# A minibinder against an Arthrobacter transposase

An isoleucine stood out on one helix of our target, a greasy side chain among charged and polar neighbours. The target was an IS3 family transposase from Arthrobacter, possibly a single domain of it, and the binder had 65 residues. Everything I say about structure and binding comes from computed predictions, with nothing measured.

The target sequence: MLNRQFETATKHTKWATDVTEFTVGASKIYVSPVLDLHDNRIVSVMAGPSPSVKMVTDGLRTAISGLAPNERPLVHSDQGFQYRHTLWQDTLRGAGLTQSMSRKGTCLDNAAMEGFFSHLKEEWFRIQQPSTVEQFHIGLTEYLRWWNSTRIQQRLGYLSPDEYLAQTLATA

The starting binder: MKKLSSKEYKKKAKKVRKKMKEAGFSEKEVKDFDYLLTSVEVDDGDFSTLKIKSKKGKKSVEVEL

This is the structural model for those sequences.
Amino acid sequence: MLNRQFETATKHTKWATDVTEFTVGASKIYVSPVLDLHDNRIVSVMAGPSPSVKMVTDGLRTAISGLAPNERPLVHSDQGFQYRHTLWQDTLRGAGLTQSMSRKGTCLDNAAMEGFFSHLKEEWFRIQQPSTVEQFHIGLTEYLRWWNSTRIQQRLGYLSPDEYLAQTLATA
Amino acid sequence: MKKLSSKEYKKKAKKVRKKMKEAGFSEKEVKDFDYLLTSVEVDDGDFSTLKIKSKKGKKSVEVEL
């Protein structure tokens, strides 16, 4: 069976995105990451009180701002209303990027994002148990830094996402 | 991942609140953090900073954590 992670030999070839929900006290917090499937690095995150088209599109614009002129990742998502909205699609088109969508849970590209959400919840949220929205945002930011810089992953040869990217750039 | 201690959390929270005040967020916006913010942004893999926007997006601040 092919390891589809090797289909992305360089950074910014394919991105995945999705939204997940957290409950903190009486508040709901929605988290929208953009994940680079090459190195499993989180390239942007939006977090806020509603899963709006504006929130996910602002996160996409942040991720796009980090692209070199020749970098045109395919952006993969499920079929959520956010990704079918003209604001999202026009943002991709304006940046020259291709959109990919699949039904939730039917594509291996979704599995990487689902894995990230599972780790975020099990390794941080369930353990830290933030009691306020402020605590949630601070802890989320710290987890994302740790995920990229420090968290070794078997698929990456027991390197962190940042270490893996640095290695592939040095050998290019 | 190391759990943030109560002391570590308080230090980071104090820094965040100070930066929000310096950026022109009101005392109420700082106090009611979860009801006035629409999003938190994190740039291209650099999660050393927390970006905070007001509900209407007219104010924003970046805080190094």

That isoleucine was Ile138. The binder's Tyr9, Lys12, Val16 and Leu65 gathered around it, while its first strand ran beside the target's Met46 and its N-terminal loop reached Trp124 and Gln128. A script chose the substitutions, and each variant was built on, and compared with, the current lead.

## The two ends of the binder

Given K3I/Y9F, the model expected improved binding. In the binder's N-terminal loop, Lys3 had touched the target's Gln128, and isoleucine added Ile127, a plausible hydrophobic partner. On the first helix, Phe9 gave up tyrosine's hydrogen bond to the target's Gln135 backbone but kept Gln135 and Ile138 and reached Gln128. Either change could have helped, and the pair became the current lead.

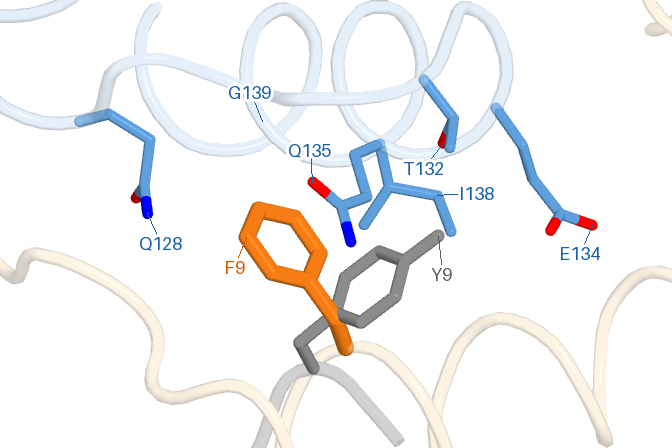
Y9F beside the target's Gln128, Gln135 and Ile138, with the old side chain gray, the new one orange and target residues blue. Only one of the repeated predictions is pictured each time, with dashes for its possible hydrogen bonds; only those that persist from model to model count as bonds in the text.

Predicted binding, given I3L/L65Y, dropped. Leu3 kept the same target partners as isoleucine. At the binder's C-terminus, however, Tyr65 left the target's Ile138 and Thr141 for Glu142 and a backbone hydrogen bond to Arg145. I suspected that lost packing, and the lead stayed unchanged.

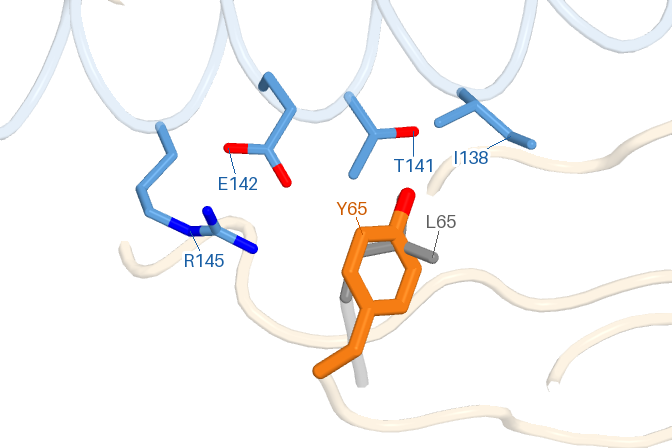
L65Y with the target's Ile138, Thr141, Glu142 and Arg145.

For the I3V/D34S/L65V variant, the predicted affinity declined sharply. Val3 only grazed the target's Ile127 and Gln128, and Val65 held Thr141 but lost Ile138. In a binder loop, Ser34 gave up aspartate's hydrogen bond to the target's Ser27. Each side chain was smaller, so the interface was probably underfilled. None was kept.

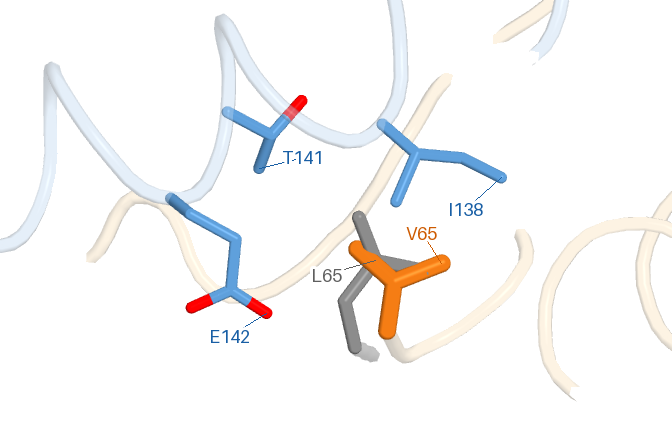
L65V near the target's Ile138, Thr141 and Glu142.

Given L4K/D34N/V42L/L65Q, the model expected much weaker binding and could not place the binder reliably. In the lead, Leu4 had made a backbone hydrogen bond to the target's Gln128, Asp34 had bonded to Ser27, Val42 had met Val43, and Leu65 had covered Ile138. Making two leucines polar may have been costly, but there were no trustworthy new contacts to check. The lead stood.

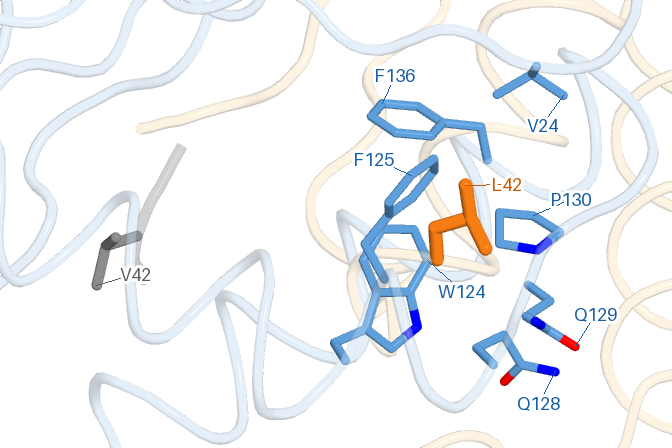
V42L, laid onto the earlier design's pose, with the target's Trp124, Phe125 and Gln128.

Computed binding, given L4R/F9H, fell steeply, again without a dependable pose. The binder's Leu4 and Phe9 had both met the target at Gln128, and Phe9 also lay against Ile138. A charged arginine and a polar histidine presumably suited that surface less well. Both were discarded.

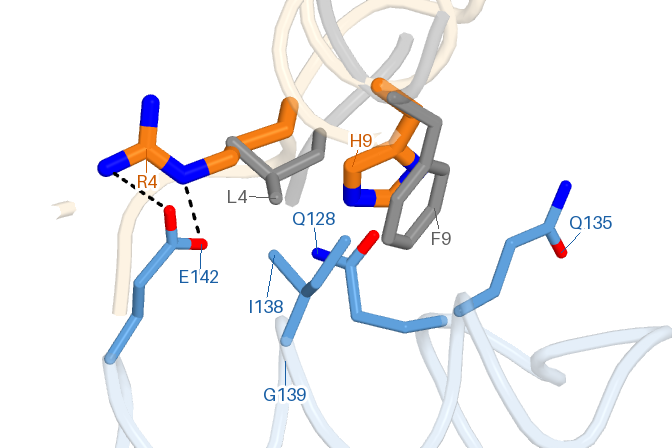
F9H and L4R with the target's Gln128, Gln135, Ile138 and Glu142.

## The first strand and its neighbours

For the T38V/V40I variant, the predicted affinity held about steady. Both positions lay on the binder's first strand and kept their backbone hydrogen bonds to the target's Ala47 and Val45. Val38 lost threonine's side-chain bonds to Ala47 and His137, while Ile40 added Leu140 to its contacts with Thr141 and Leu144. A loss and a gain may have cancelled, and the lead was retained.

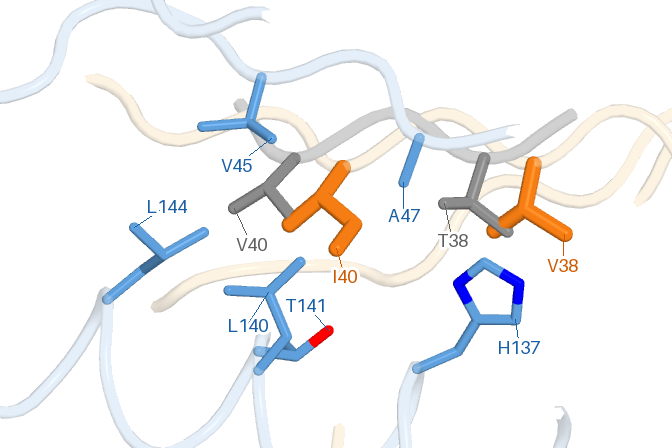
V40I and T38V among the target's Val45, Ala47, His137, Leu140 and Leu144.

Given F9S/R17D/F33Y/S39F, the model expected greatly diminished binding and found no convincing pose. The binder lost its ring against the target's Ile138, and Asp17 put a negative charge where arginine had paired with Glu134. Phe33, beside the target's Val133 and His137, gained a hydroxyl, and Ser39, beside Met46, became bulky. Any of these could have hurt, and all were dropped.

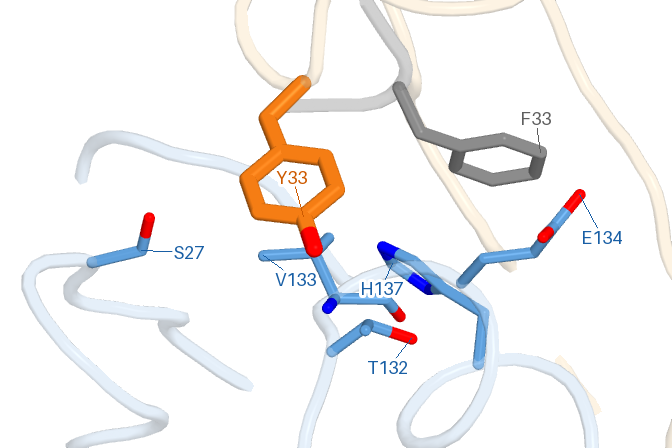
F33Y, laid onto the earlier design's pose, near the target's Val133, Glu134 and His137.

Predicted binding, given D34S/L37T, rose. Ser34 lost the hydrogen bond to the target's Ser27 and only brushed Pro49 and Val133. On the first strand, Thr37 traded leucine's contact with the target's Met55 for a light touch on Met46 and Ala47. These contacts did not explain the gain, though threonine generally suits strands. This became the current lead, even though D34S had also appeared in an earlier losing variant.

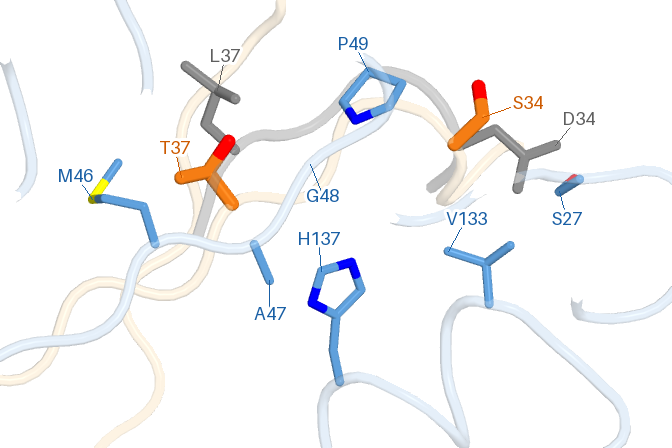
L37T and D34S with the target's Ser27, Met46, Ala47, Pro49 and Val133.

For the F9Y/Y35N/T38V/V42I variant, the predicted affinity improved. The restored Tyr9 lay on the target's Ile138 and now hydrogen-bonded to Glu134. Asn35, like the tyrosine before it, scarcely met Pro49, and Val38 rested against His137 in place of a hydrogen bond. The binder's Ile42 reached the target's Ile42 and Leu144, where valine had made only faint contacts nearby. Its N-terminal loop also gained the target's Trp124 and Trp146. I could not divide the credit, and all four substitutions went forward.

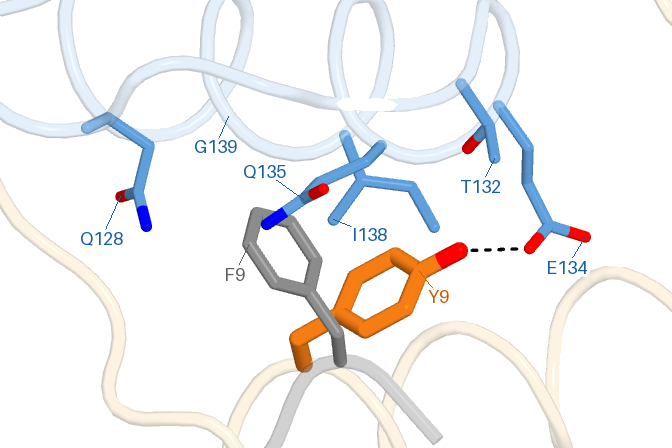
F9Y beside the target's Glu134, Gln135 and Ile138.

## Side chains facing the target helix

Given V16M/V38E/L50F, the model expected far poorer binding. Yet each new side chain added contact: Met16 on the first helix reached the target's Glu134, Glu38 hydrogen-bonded to His137 and Thr141, and Phe50 on the second strand settled against Thr141. Elsewhere the binder lost its Tyr9 hydrogen bond and its loop contacts with both tryptophans. Crowding, or the cost of burying a glutamate, may have outweighed the additions. The lead stayed.

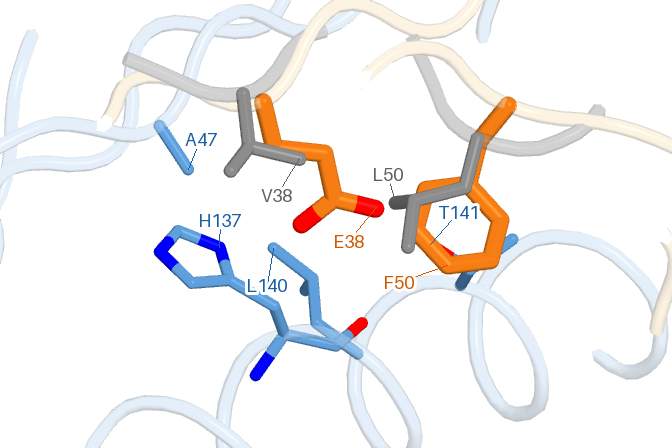
V38E and L50F with the target's Ala47, His137, Leu140 and Thr141.

Modelled binding, given T37Y/I42Q/L50K/L65N, dropped heavily, and no reliable pose emerged. Position 37, at the edge of the target strand, had gained a large ring. The other substitutions put polar groups where the binder's hydrophobic residues had faced the target's Leu144, Thr141 and Ile138, which seemed the likelier problem. Nothing was carried forward.

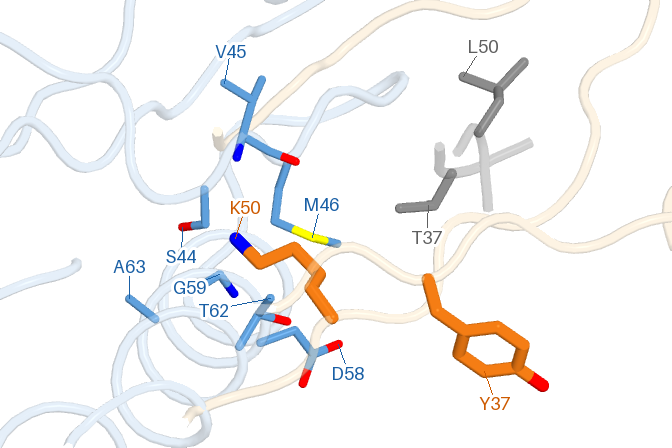
T37Y and L50K, laid onto the earlier design's pose, with the target's Val45, Met46, Asp58 and Thr62.

For the A13V/L65Y variant, the predicted affinity declined steeply. On the first helix, Val13 pressed against the target's Glu134, which alanine had only skimmed. Tyr65 stayed on Ile138 this time and bonded to its backbone, but left Thr141. The binder's Tyr9 lost its bond to Glu134, and the tryptophan contacts of Lys2 and Ile3 disappeared. The added bulk may have shifted the binder, and the lead was kept.

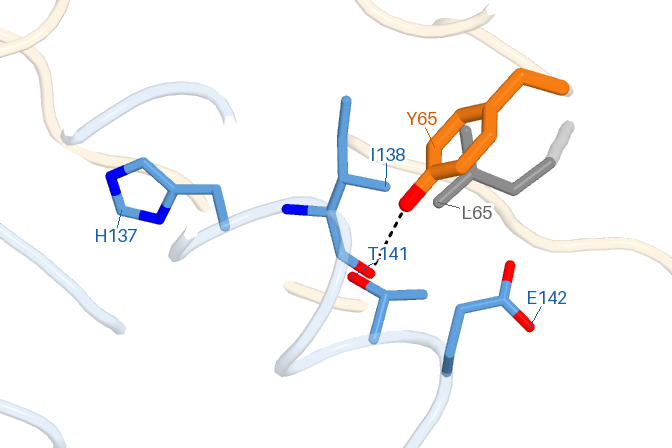
L65Y near the target's His137, Ile138, Thr141 and Glu142.

Given L4S/L36V/L65M, the model expected greatly weakened binding. Ser4 hydrogen-bonded to the target's Glu142 but lost leucine's packing there and its backbone bond to Gln128, while the binder's Ile3 came off Ile127. Val36 remained a marginal loop contact, and Met65 kept the target's Ile138 without Thr141. A loosened N-terminal loop was one plausible cause. This variant was set aside.

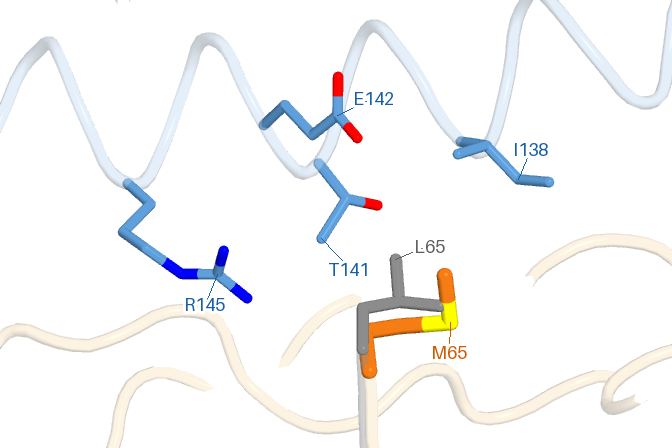
L65M with the target's Ile138, Thr141, Glu142 and Arg145.

## The paired strands and the first helix

Predicted binding, given I3V/T37M/S39N/V40I, went down. The first strand gained contacts: Met37 met the target's Met46 and Met55, Asn39 bonded to Thr62, and Ile40 added Val45 and Leu140. But Val3 lost the target's Trp124 and Ile127, and the binder's Lys2 and Leu4 lost their holds on Trp146 and Gln128. The losses in the loop apparently mattered more, and the lead remained.

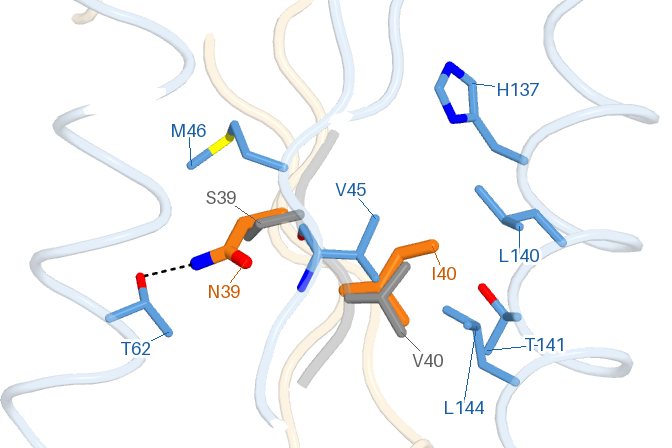
V40I and S39N among the target's Val45, Met46, Thr62, Leu140 and Leu144.

For the Y9S/V30N variant, the predicted affinity fell a long way. Ser9 lost the target's Glu134 and Ile138 and hardly reached Gln135, and the N-terminal loop shed contacts too. On the binder's second helix, Val30 had only grazed Glu134, and asparagine made no lasting contact. The missing ring was the likelier cause, although an effect of Asn30 on the fold was possible. Neither was adopted.

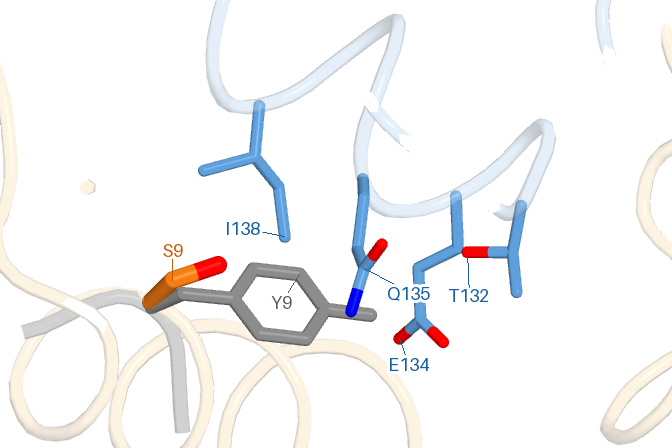
Y9S near the target's Glu134, Gln135 and Ile138.

Given V40I/D43N/D46T, the model expected stronger binding. Ile40 kept its backbone pairing and its packing on the target's Thr141 and Leu144, and again added Val45 and Leu140. Position 43 made no steady contact before or after, and Thr46 on the second strand kept aspartate's backbone bond to the target's Arg145. V40I had also appeared in a level variant and a losing one, so removing two negative charges may have contributed. All three were carried forward.

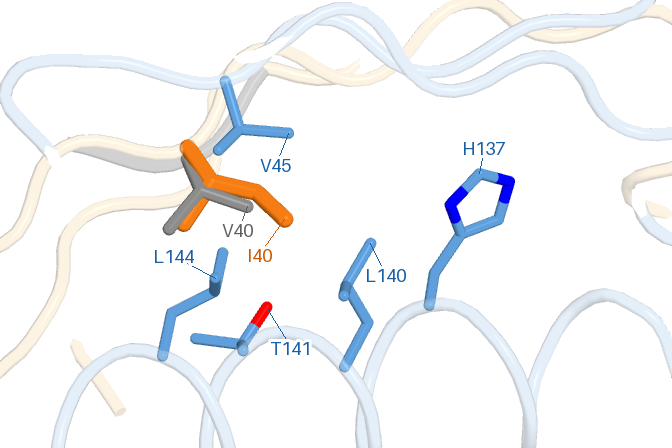
V40I with the target's Val45, His137, Leu140, Thr141 and Leu144.

## The whole interface

That last variant was the best overall, with a confidently modelled interface and far better predicted binding than the start. It carried K3I/D34S/Y35N/L37T/T38V/V40I/V42I/D43N/D46T, and position 9 had returned to tyrosine.

The final binder: MKILSSKEYKKKAKKVRKKMKEAGFSEKEVKDFSNLTVSIEINDGTFSTLKIKSKKGKKSVEVEL

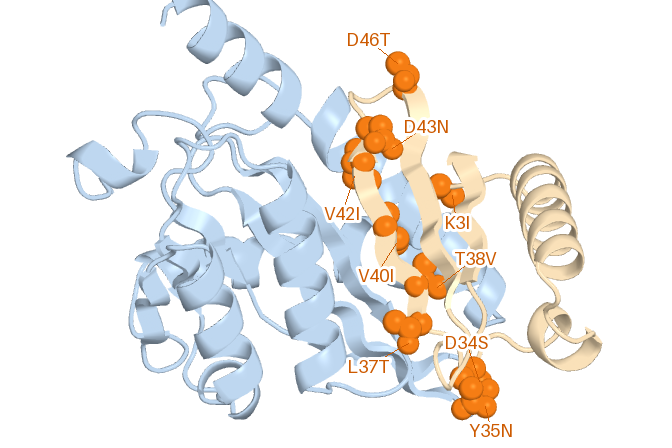
The final complex, with the target pale blue, the binder pale orange and the side chains that differ from the start as orange spheres.

So what did this target want? Substitutions always came in groups, so my answers are inferences. The predictions favored a binder strand paired with the target's Val45 and Ala47, carrying branched hydrophobic side chains: Val38 against His137, and Ile40 and Ile42 against the patch around Leu144.

Around the target's Ile138, they favored an aromatic ring at binder position 9 and leucines at 4 and 65. Every variant that replaced either leucine fared worse. The N-terminal loop did best with Ile3 against the target's Trp124 and Ile127. Throughout the leads, the binder retained Phe33 by the target's Val133 and His137, with Lys12 and Arg17 available to pair with Glu142 and Glu134.

The predictions argued against shrinking the side chains at binder positions 3, 4, 9 and 65, making them polar, or crowding the face that met the target helix. Extra hydrogen bonds and contacts did not compensate in variants where the N-terminal loop lost its grip.